Student: A methionine on one of the target's strands sits in the middle of this site. The target is a TonB C-terminal domain-containing protein from Flavobacteriaceae, possibly just one domain of it, and the binder is an 87-residue minibinder.

Target sequence: MNKILLLLFVTSVCFSQSDGVKMISDKIKSSEQTRFDSIAKSLNYKGGDQIKVTVLFTINDNGDIMDIMARSVHPEFEKEAIRVVSELPKMVPAEYNGKRISQKYTLPLVFEIETEKEKAKRLRKEKKQEESQKK

Starting binder: MSTKAKLEAAVRAMERYIERQTPETRNEVYRLFLAAFRGAKGRPSFDVARKAGEDLYMALIVGGASREEQKKLLKVFAEAVEKAPDQ

Computed backbone of the complex, before any changes:
Amino acid sequence: MNKILLLLFVTSVCFSQSDGVKMISDKIKSSEQTRFDSIAKSLNYKGGDQIKVTVLFTINDNGDIMDIMARSVHPEFEKEAIRVVSELPKMVPAEYNGKRISQKYTLPLVFEIETEKEKAKRLRKEKKQEESQKK
Amino acid sequence: MSTKAKLEAAVRAMERYIERQTPETRNEVYRLFLAAFRGAKGRPSFDVARKAGEDLYMALIVGGASREEQKKLLKVFAEAVEKAPDQ
């Protein structure tokens, strides 16, 4: 377990479930956007389309993530979401009255697929970075 | 208890919850379906029943499905469990 990631999830568990879930959802969206864009393109989804994935999972009293399920419009989004959640570092368990407990979570993920305009902007930015590295 | 028997118990728990939605019937869905899910996970002969159960479980737990949709999913799950191997 990564010590830095463990400290971050301790903070999330100490707050309301909805606040902690939103933080995790936002972090996954930022880190996994490119992979979901790639899957969506291979399935002929268009830029600007919104892909929702609902993930259910349990964090047991030892911090293990288990019982992972996902629902989306297409099985490939479900599989990818399950993989992402399964690869999260070991979590800090929820506590009730000072005791670690097993708890179930609902994690809504919403990805907006990169548009052609956004893609062109990103590629121009990448080209500038490559040109500065050649110097 | 066999995985098929766990799936059958999960079908009944979900049926009871659809009929009368209380904290007690909801907790039985959690307990009985997750036991069946763990027994079926990683066993291809149970994939059809497991996936049908997941569809209903998420419809019940996440919400947003009409009572009619819940009953349709229950029928699909029950039929898939009936066809599952007795293991």

How do they meet?

Tutor: Every structure and binding outcome here comes from prediction, with no measurement behind it. That methionine is the target's M69. The binder's second helix lies against it and the target's D67 and K104, while its third helix covers M69 and the target's T54, L56, A70 and R71. Each candidate is compared with the parent, the best design so far.

Student: What does M58V do in the binder's third helix?

Tutor: It is predicted to destabilize the complex greatly. Methionine reaches the target's T54, L56, M69, A70 and R71, whereas valine keeps only L56 and R71. The binder shifts, and its D55 loses a salt bridge to R71. Valine is probably too short to fill the space.

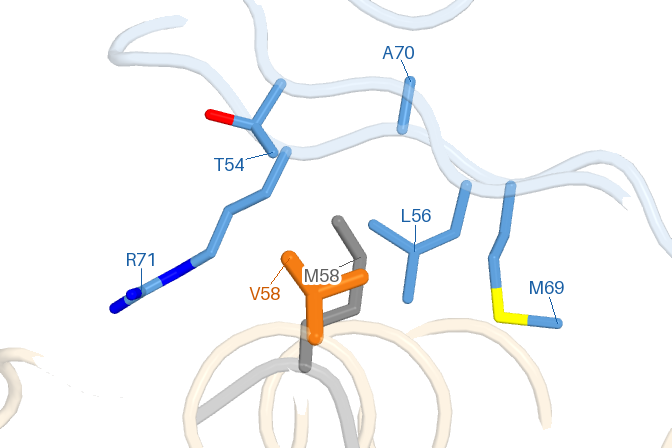
M58V near the target's T54, L56, M69, A70 and R71, with the old side chain gray, the new one orange and target residues blue. Dashes in these pictures mark polar contacts in a single prediction; some don't hold up in repeat predictions, and the text doesn't count them.

Student: And L34V, in the second helix?

Tutor: The predicted effect is strongly negative. Leucine rests against the target's D67, and with valine no reliable binding arrangement emerges. Shorter reach or valine's poorer fit in helices could be responsible, but there are no trustworthy contacts to check.

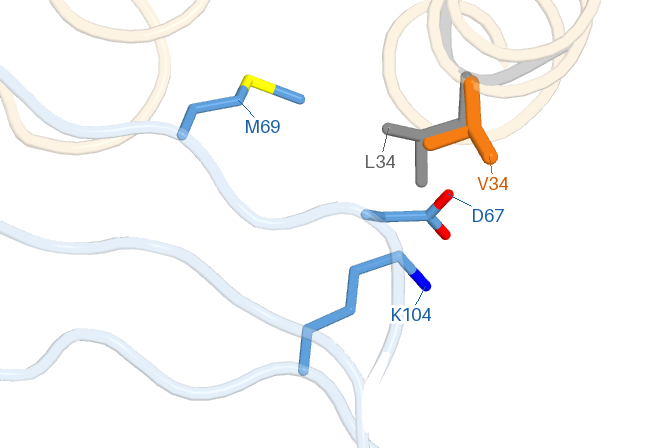
L34V overlaid on the parent's pose, near the target's D67, M69 and K104.

Student: What about K51R in the third helix?

Tutor: That substitution is expected to enhance affinity. Lysine has no lasting contact with the target. Arginine forms a salt bridge with the target's E78, lies against R71 and hydrogen-bonds to its backbone. Its broad guanidinium group seems to gain enough to offset the nearby positive charge of R71. This candidate becomes the parent.

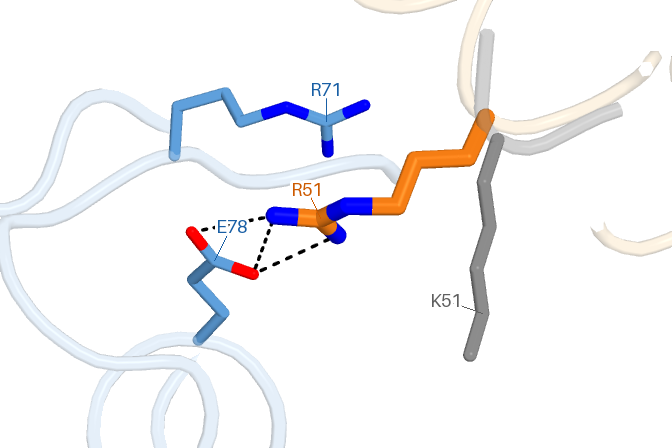
K51R with the target's R71 and E78.

Student: How does F37A fare in the second helix?

Tutor: The predicted effect is neutral. Phenylalanine touches the target's D67 and M69, and alanine gives up both. The binder's F33 also loses M69, and its M58 loses A70. These contacts apparently add little, and the parent stays.

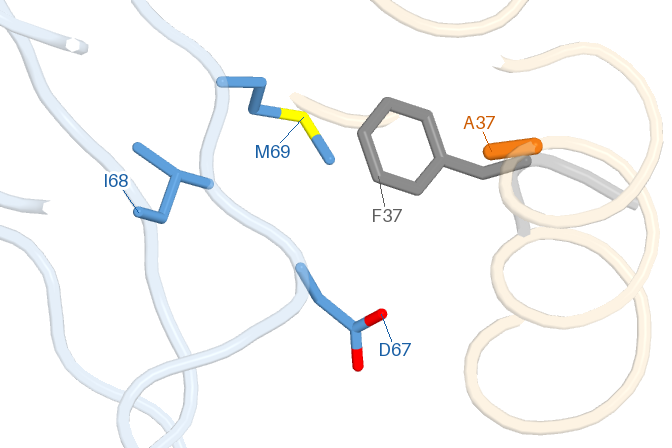
F37A beside the target's D67, I68 and M69.

Student: Back in the third helix, what happens with E54A?

Tutor: It is expected to reduce affinity. In this parent, the glutamate rests on the target's M69 and forms a salt bridge with R71. Alanine keeps only the M69 contact. The binder picks up packing elsewhere, on the target's M66 and T54, but its D55 comes near the like-charged E78. The missing bridge is the likely cost.

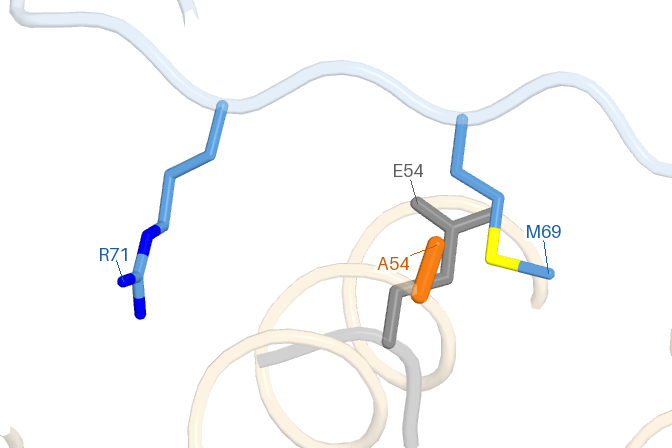
E54A with the target's M69 and R71.

Student: And E54V?

Tutor: Here the predicted effect is also negative. Valine touches both M69 and R71 on the target, but cannot pair with a charge. Nonpolar contact seems a poor replacement for the carboxylate.

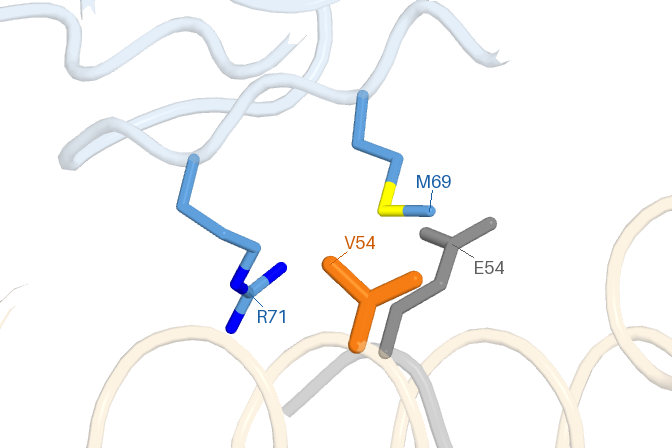
E54V next to the target's M69 and R71.

Student: What does F37N do?

Tutor: Expected affinity is about the same. Asparagine only grazes the target's M69 and leaves D67, and the binder's F33 again loses M69. As with alanine, the ring appears dispensable.

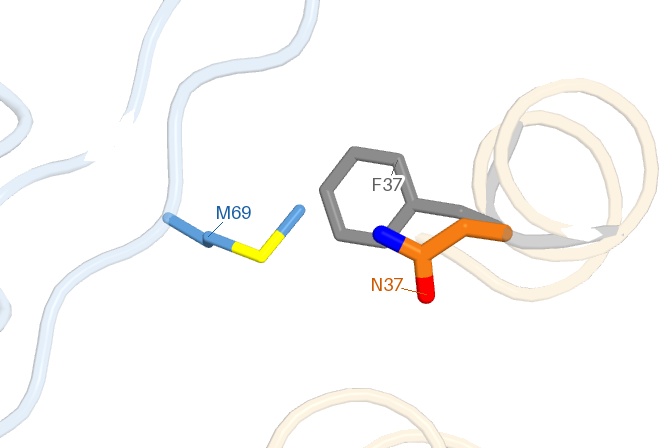
F37N near the target's M69, with the old binder overlaid on the new pose.

Student: How about M58F?

Tutor: It is predicted to stabilize the complex. Phenylalanine meets the same target residues as methionine: T54, L56, M69, A70 and R71. The binder's E54 also gains packing against R71. A broad, rigid ring plausibly fills this patch better than a flexible chain. This candidate, carrying K51R and M58F, is the new parent.

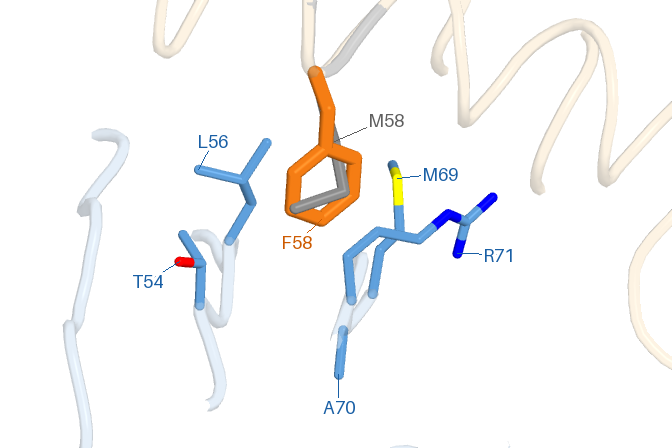
M58F among the target's T54, L56, M69, A70 and R71.

Student: What follows from E54F?

Tutor: It is expected to reduce affinity sharply. The ring touches the target's M69, A70 and R71, but the salt bridge is gone. The binder's R51 also loses its packing and backbone hydrogen bond with R71, and its F58 loses L56. The bulk probably crowds those neighbors, adding to the cost of removing the charge.

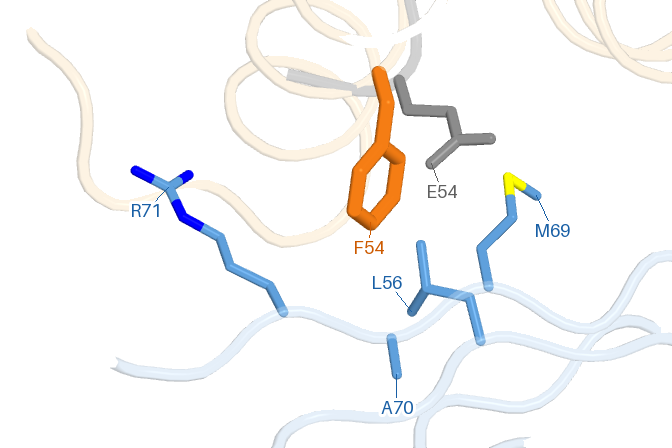
E54F with the target's L56, M69, A70 and R71.

Student: In the second helix, what about R38I?

Tutor: That is predicted to destabilize the complex. Arginine forms a salt bridge with the target's D67, which isoleucine hardly reaches, and the binder's E54 stops packing against R71. These changes alone do not establish the cause.

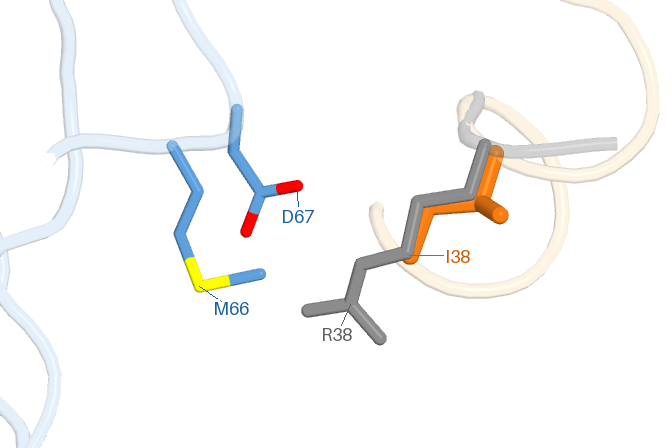
R38I near the target's M66 and D67.

Student: And R38S?

Tutor: The complex is predicted to be about as stable as the parent's. Serine loses the bridge to the target's D67 and makes no lasting contact in its place. So the bridge looks optional, and isoleucine's penalty may come from its branched, nonpolar shape instead.

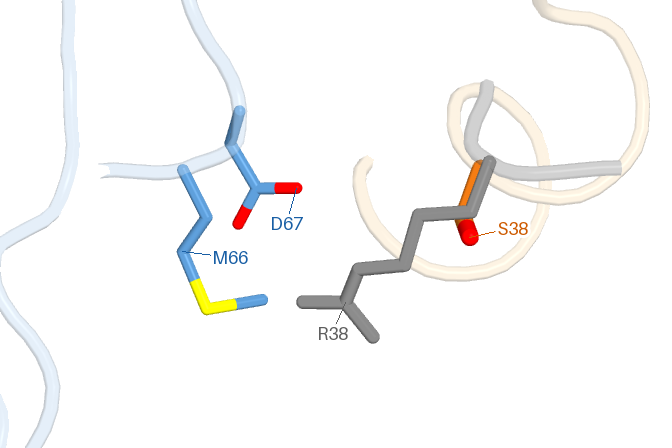
R38S beside the target's M66 and D67.

Student: What does Y30Q do, earlier in that helix?

Tutor: Little change in affinity is expected. Glutamine lies against the target's K104 just as tyrosine does, so this contact does not seem to need a ring.

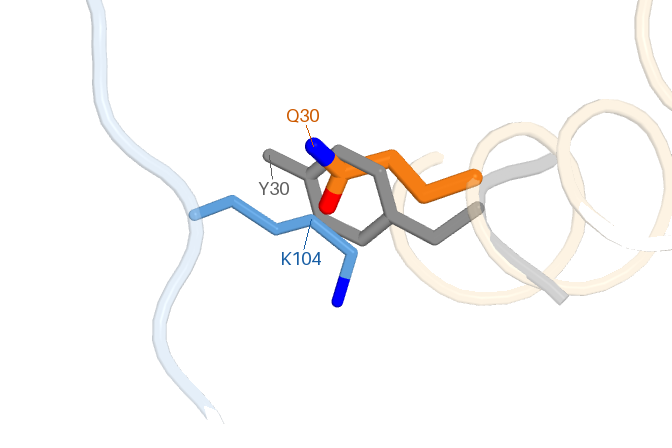
Y30Q with the target's K104.

Student: And Y57H, in the third helix?

Tutor: The predicted effect is large and negative. Tyrosine spans the target's L56 and M69. Histidine retains only M69, and the binder shifts position. Its smaller, more polar ring probably covers this hydrophobic pair too poorly.

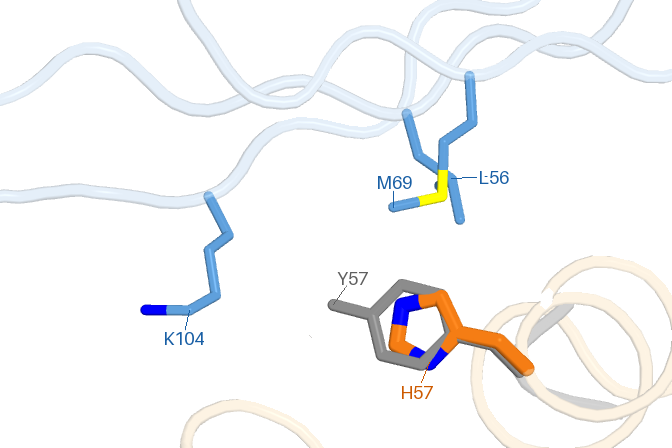
Y57H near the target's L56, M69 and K104.

Student: What happens with F58A?

Tutor: It is predicted to destabilize the complex severely. The ring that covers the target's T54, L56, M69, A70 and R71 is cut to a methyl group, and the binder has no dependable placement. Together with valine, this suggests that the position needs a large hydrophobic side chain.

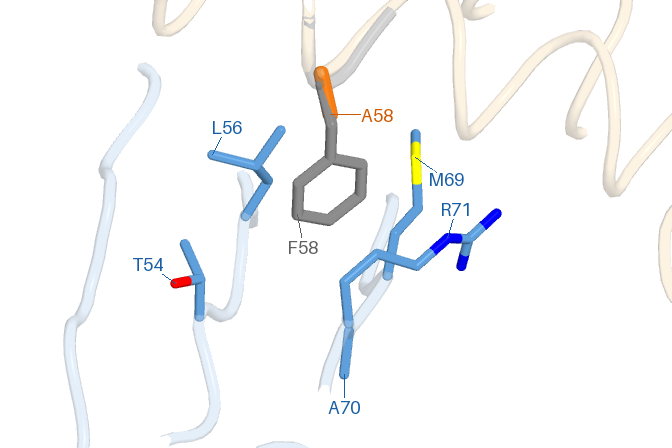
F58A overlaid on the parent's pose, with the target's T54, L56, M69, A70 and R71.

Student: How does R38Y compare with the parent?

Tutor: Its predicted effect is neutral. Tyrosine replaces the salt bridge with packing against the target's D67 and hydrogen bonds to that residue, including its backbone. Meanwhile the binder's F37 loses D67. The new contacts bring no evident gain, so arginine stays.

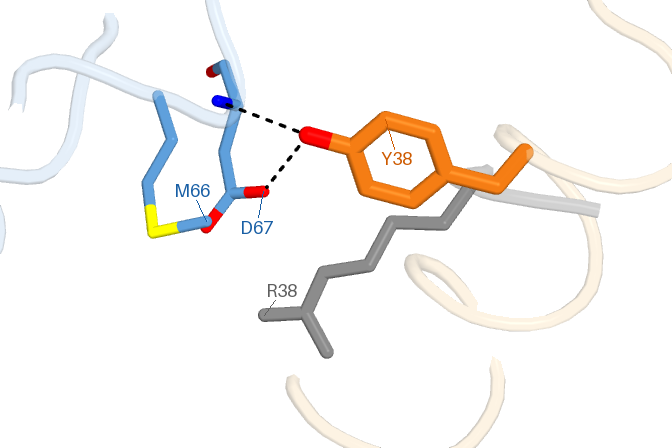
R38Y with the target's M66 and D67.

Student: Further along the third helix, what about V62Y?

Tutor: That substitution is expected to reduce affinity. Valine sits against the target's T54 and L56. Tyrosine keeps T54, leaves L56 and reaches T106. The large, polar-tipped ring may fit this edge poorly.

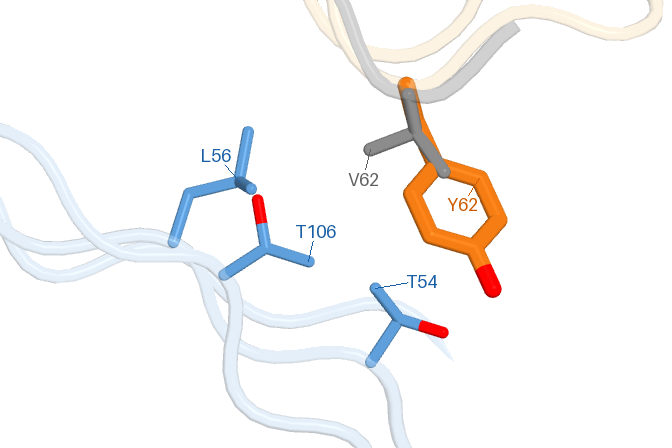
V62Y near the target's T54, L56 and T106.

Student: And V62L?

Tutor: Affinity is expected to stay much the same. Leucine trades the target's T54 and L56 for T106. Since it also leaves L56, that loss alone cannot explain tyrosine's result, and size or polarity is the likelier reason.

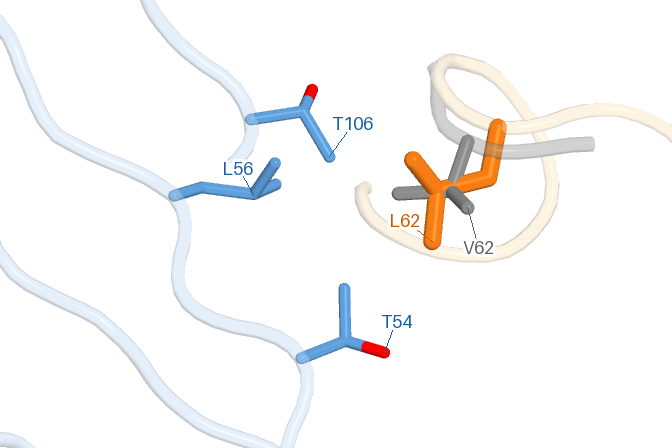
V62L beside the target's T54, L56 and T106.

Student: What does Y30R do?

Tutor: It is predicted to leave stability essentially unchanged. Arginine still lies against the target's K104 despite their shared charge, and the binder's R38 gains contact with M66. The position appears tolerant, and the parent keeps its tyrosine.

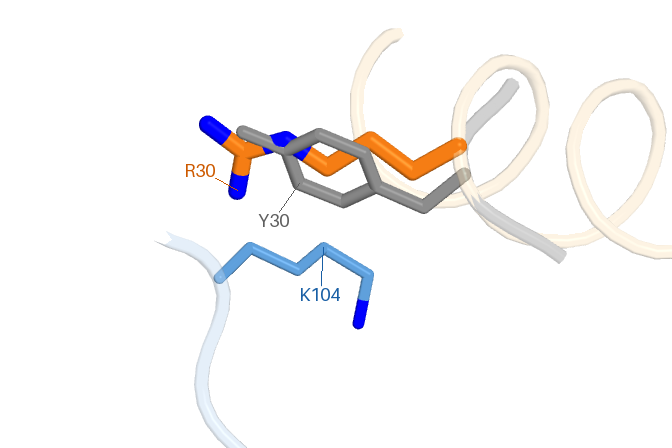
Y30R with the target's K104.

Student: Which design is best overall?

Tutor: The one carrying K51R and M58F. It has a confidently modelled interface and is expected to enhance affinity greatly over the start.

Final binder: MSTKAKLEAAVRAMERYIERQTPETRNEVYRLFLAAFRGAKGRPSFDVARRAGEDLYFALIVGGASREEQKKLLKVFAEAVEKAPDQ

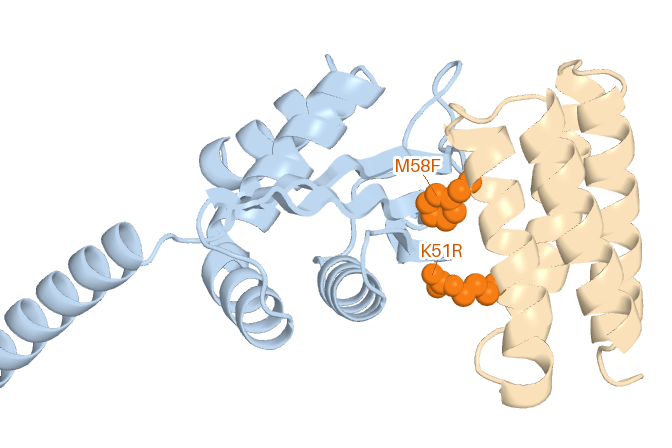
The whole final complex, with the target pale blue, the binder pale orange and the side chains that differ from the start as orange spheres.

Student: So what does this target want from a binder?

Tutor: The predictions favor large hydrophobic side chains from the third helix over the target's L56 and M69, with phenylalanine at binder position 58 and tyrosine at 57. Beside them, they favor a charged network: the binder's E54 and D55 pair with the target's R71, while the binder's R51 reaches that residue's backbone and E78. They also favor keeping leucine at binder position 34 and a modest aliphatic residue at 62.

Binder positions 30 and 37 tolerate the replacements tried, and 38 accepts arginine, serine or tyrosine. The predictions argue against shrinking 34, 57 or 58, replacing the acid at 54 with a nonpolar group, especially a bulky one, and placing isoleucine at 38 or tyrosine at 62.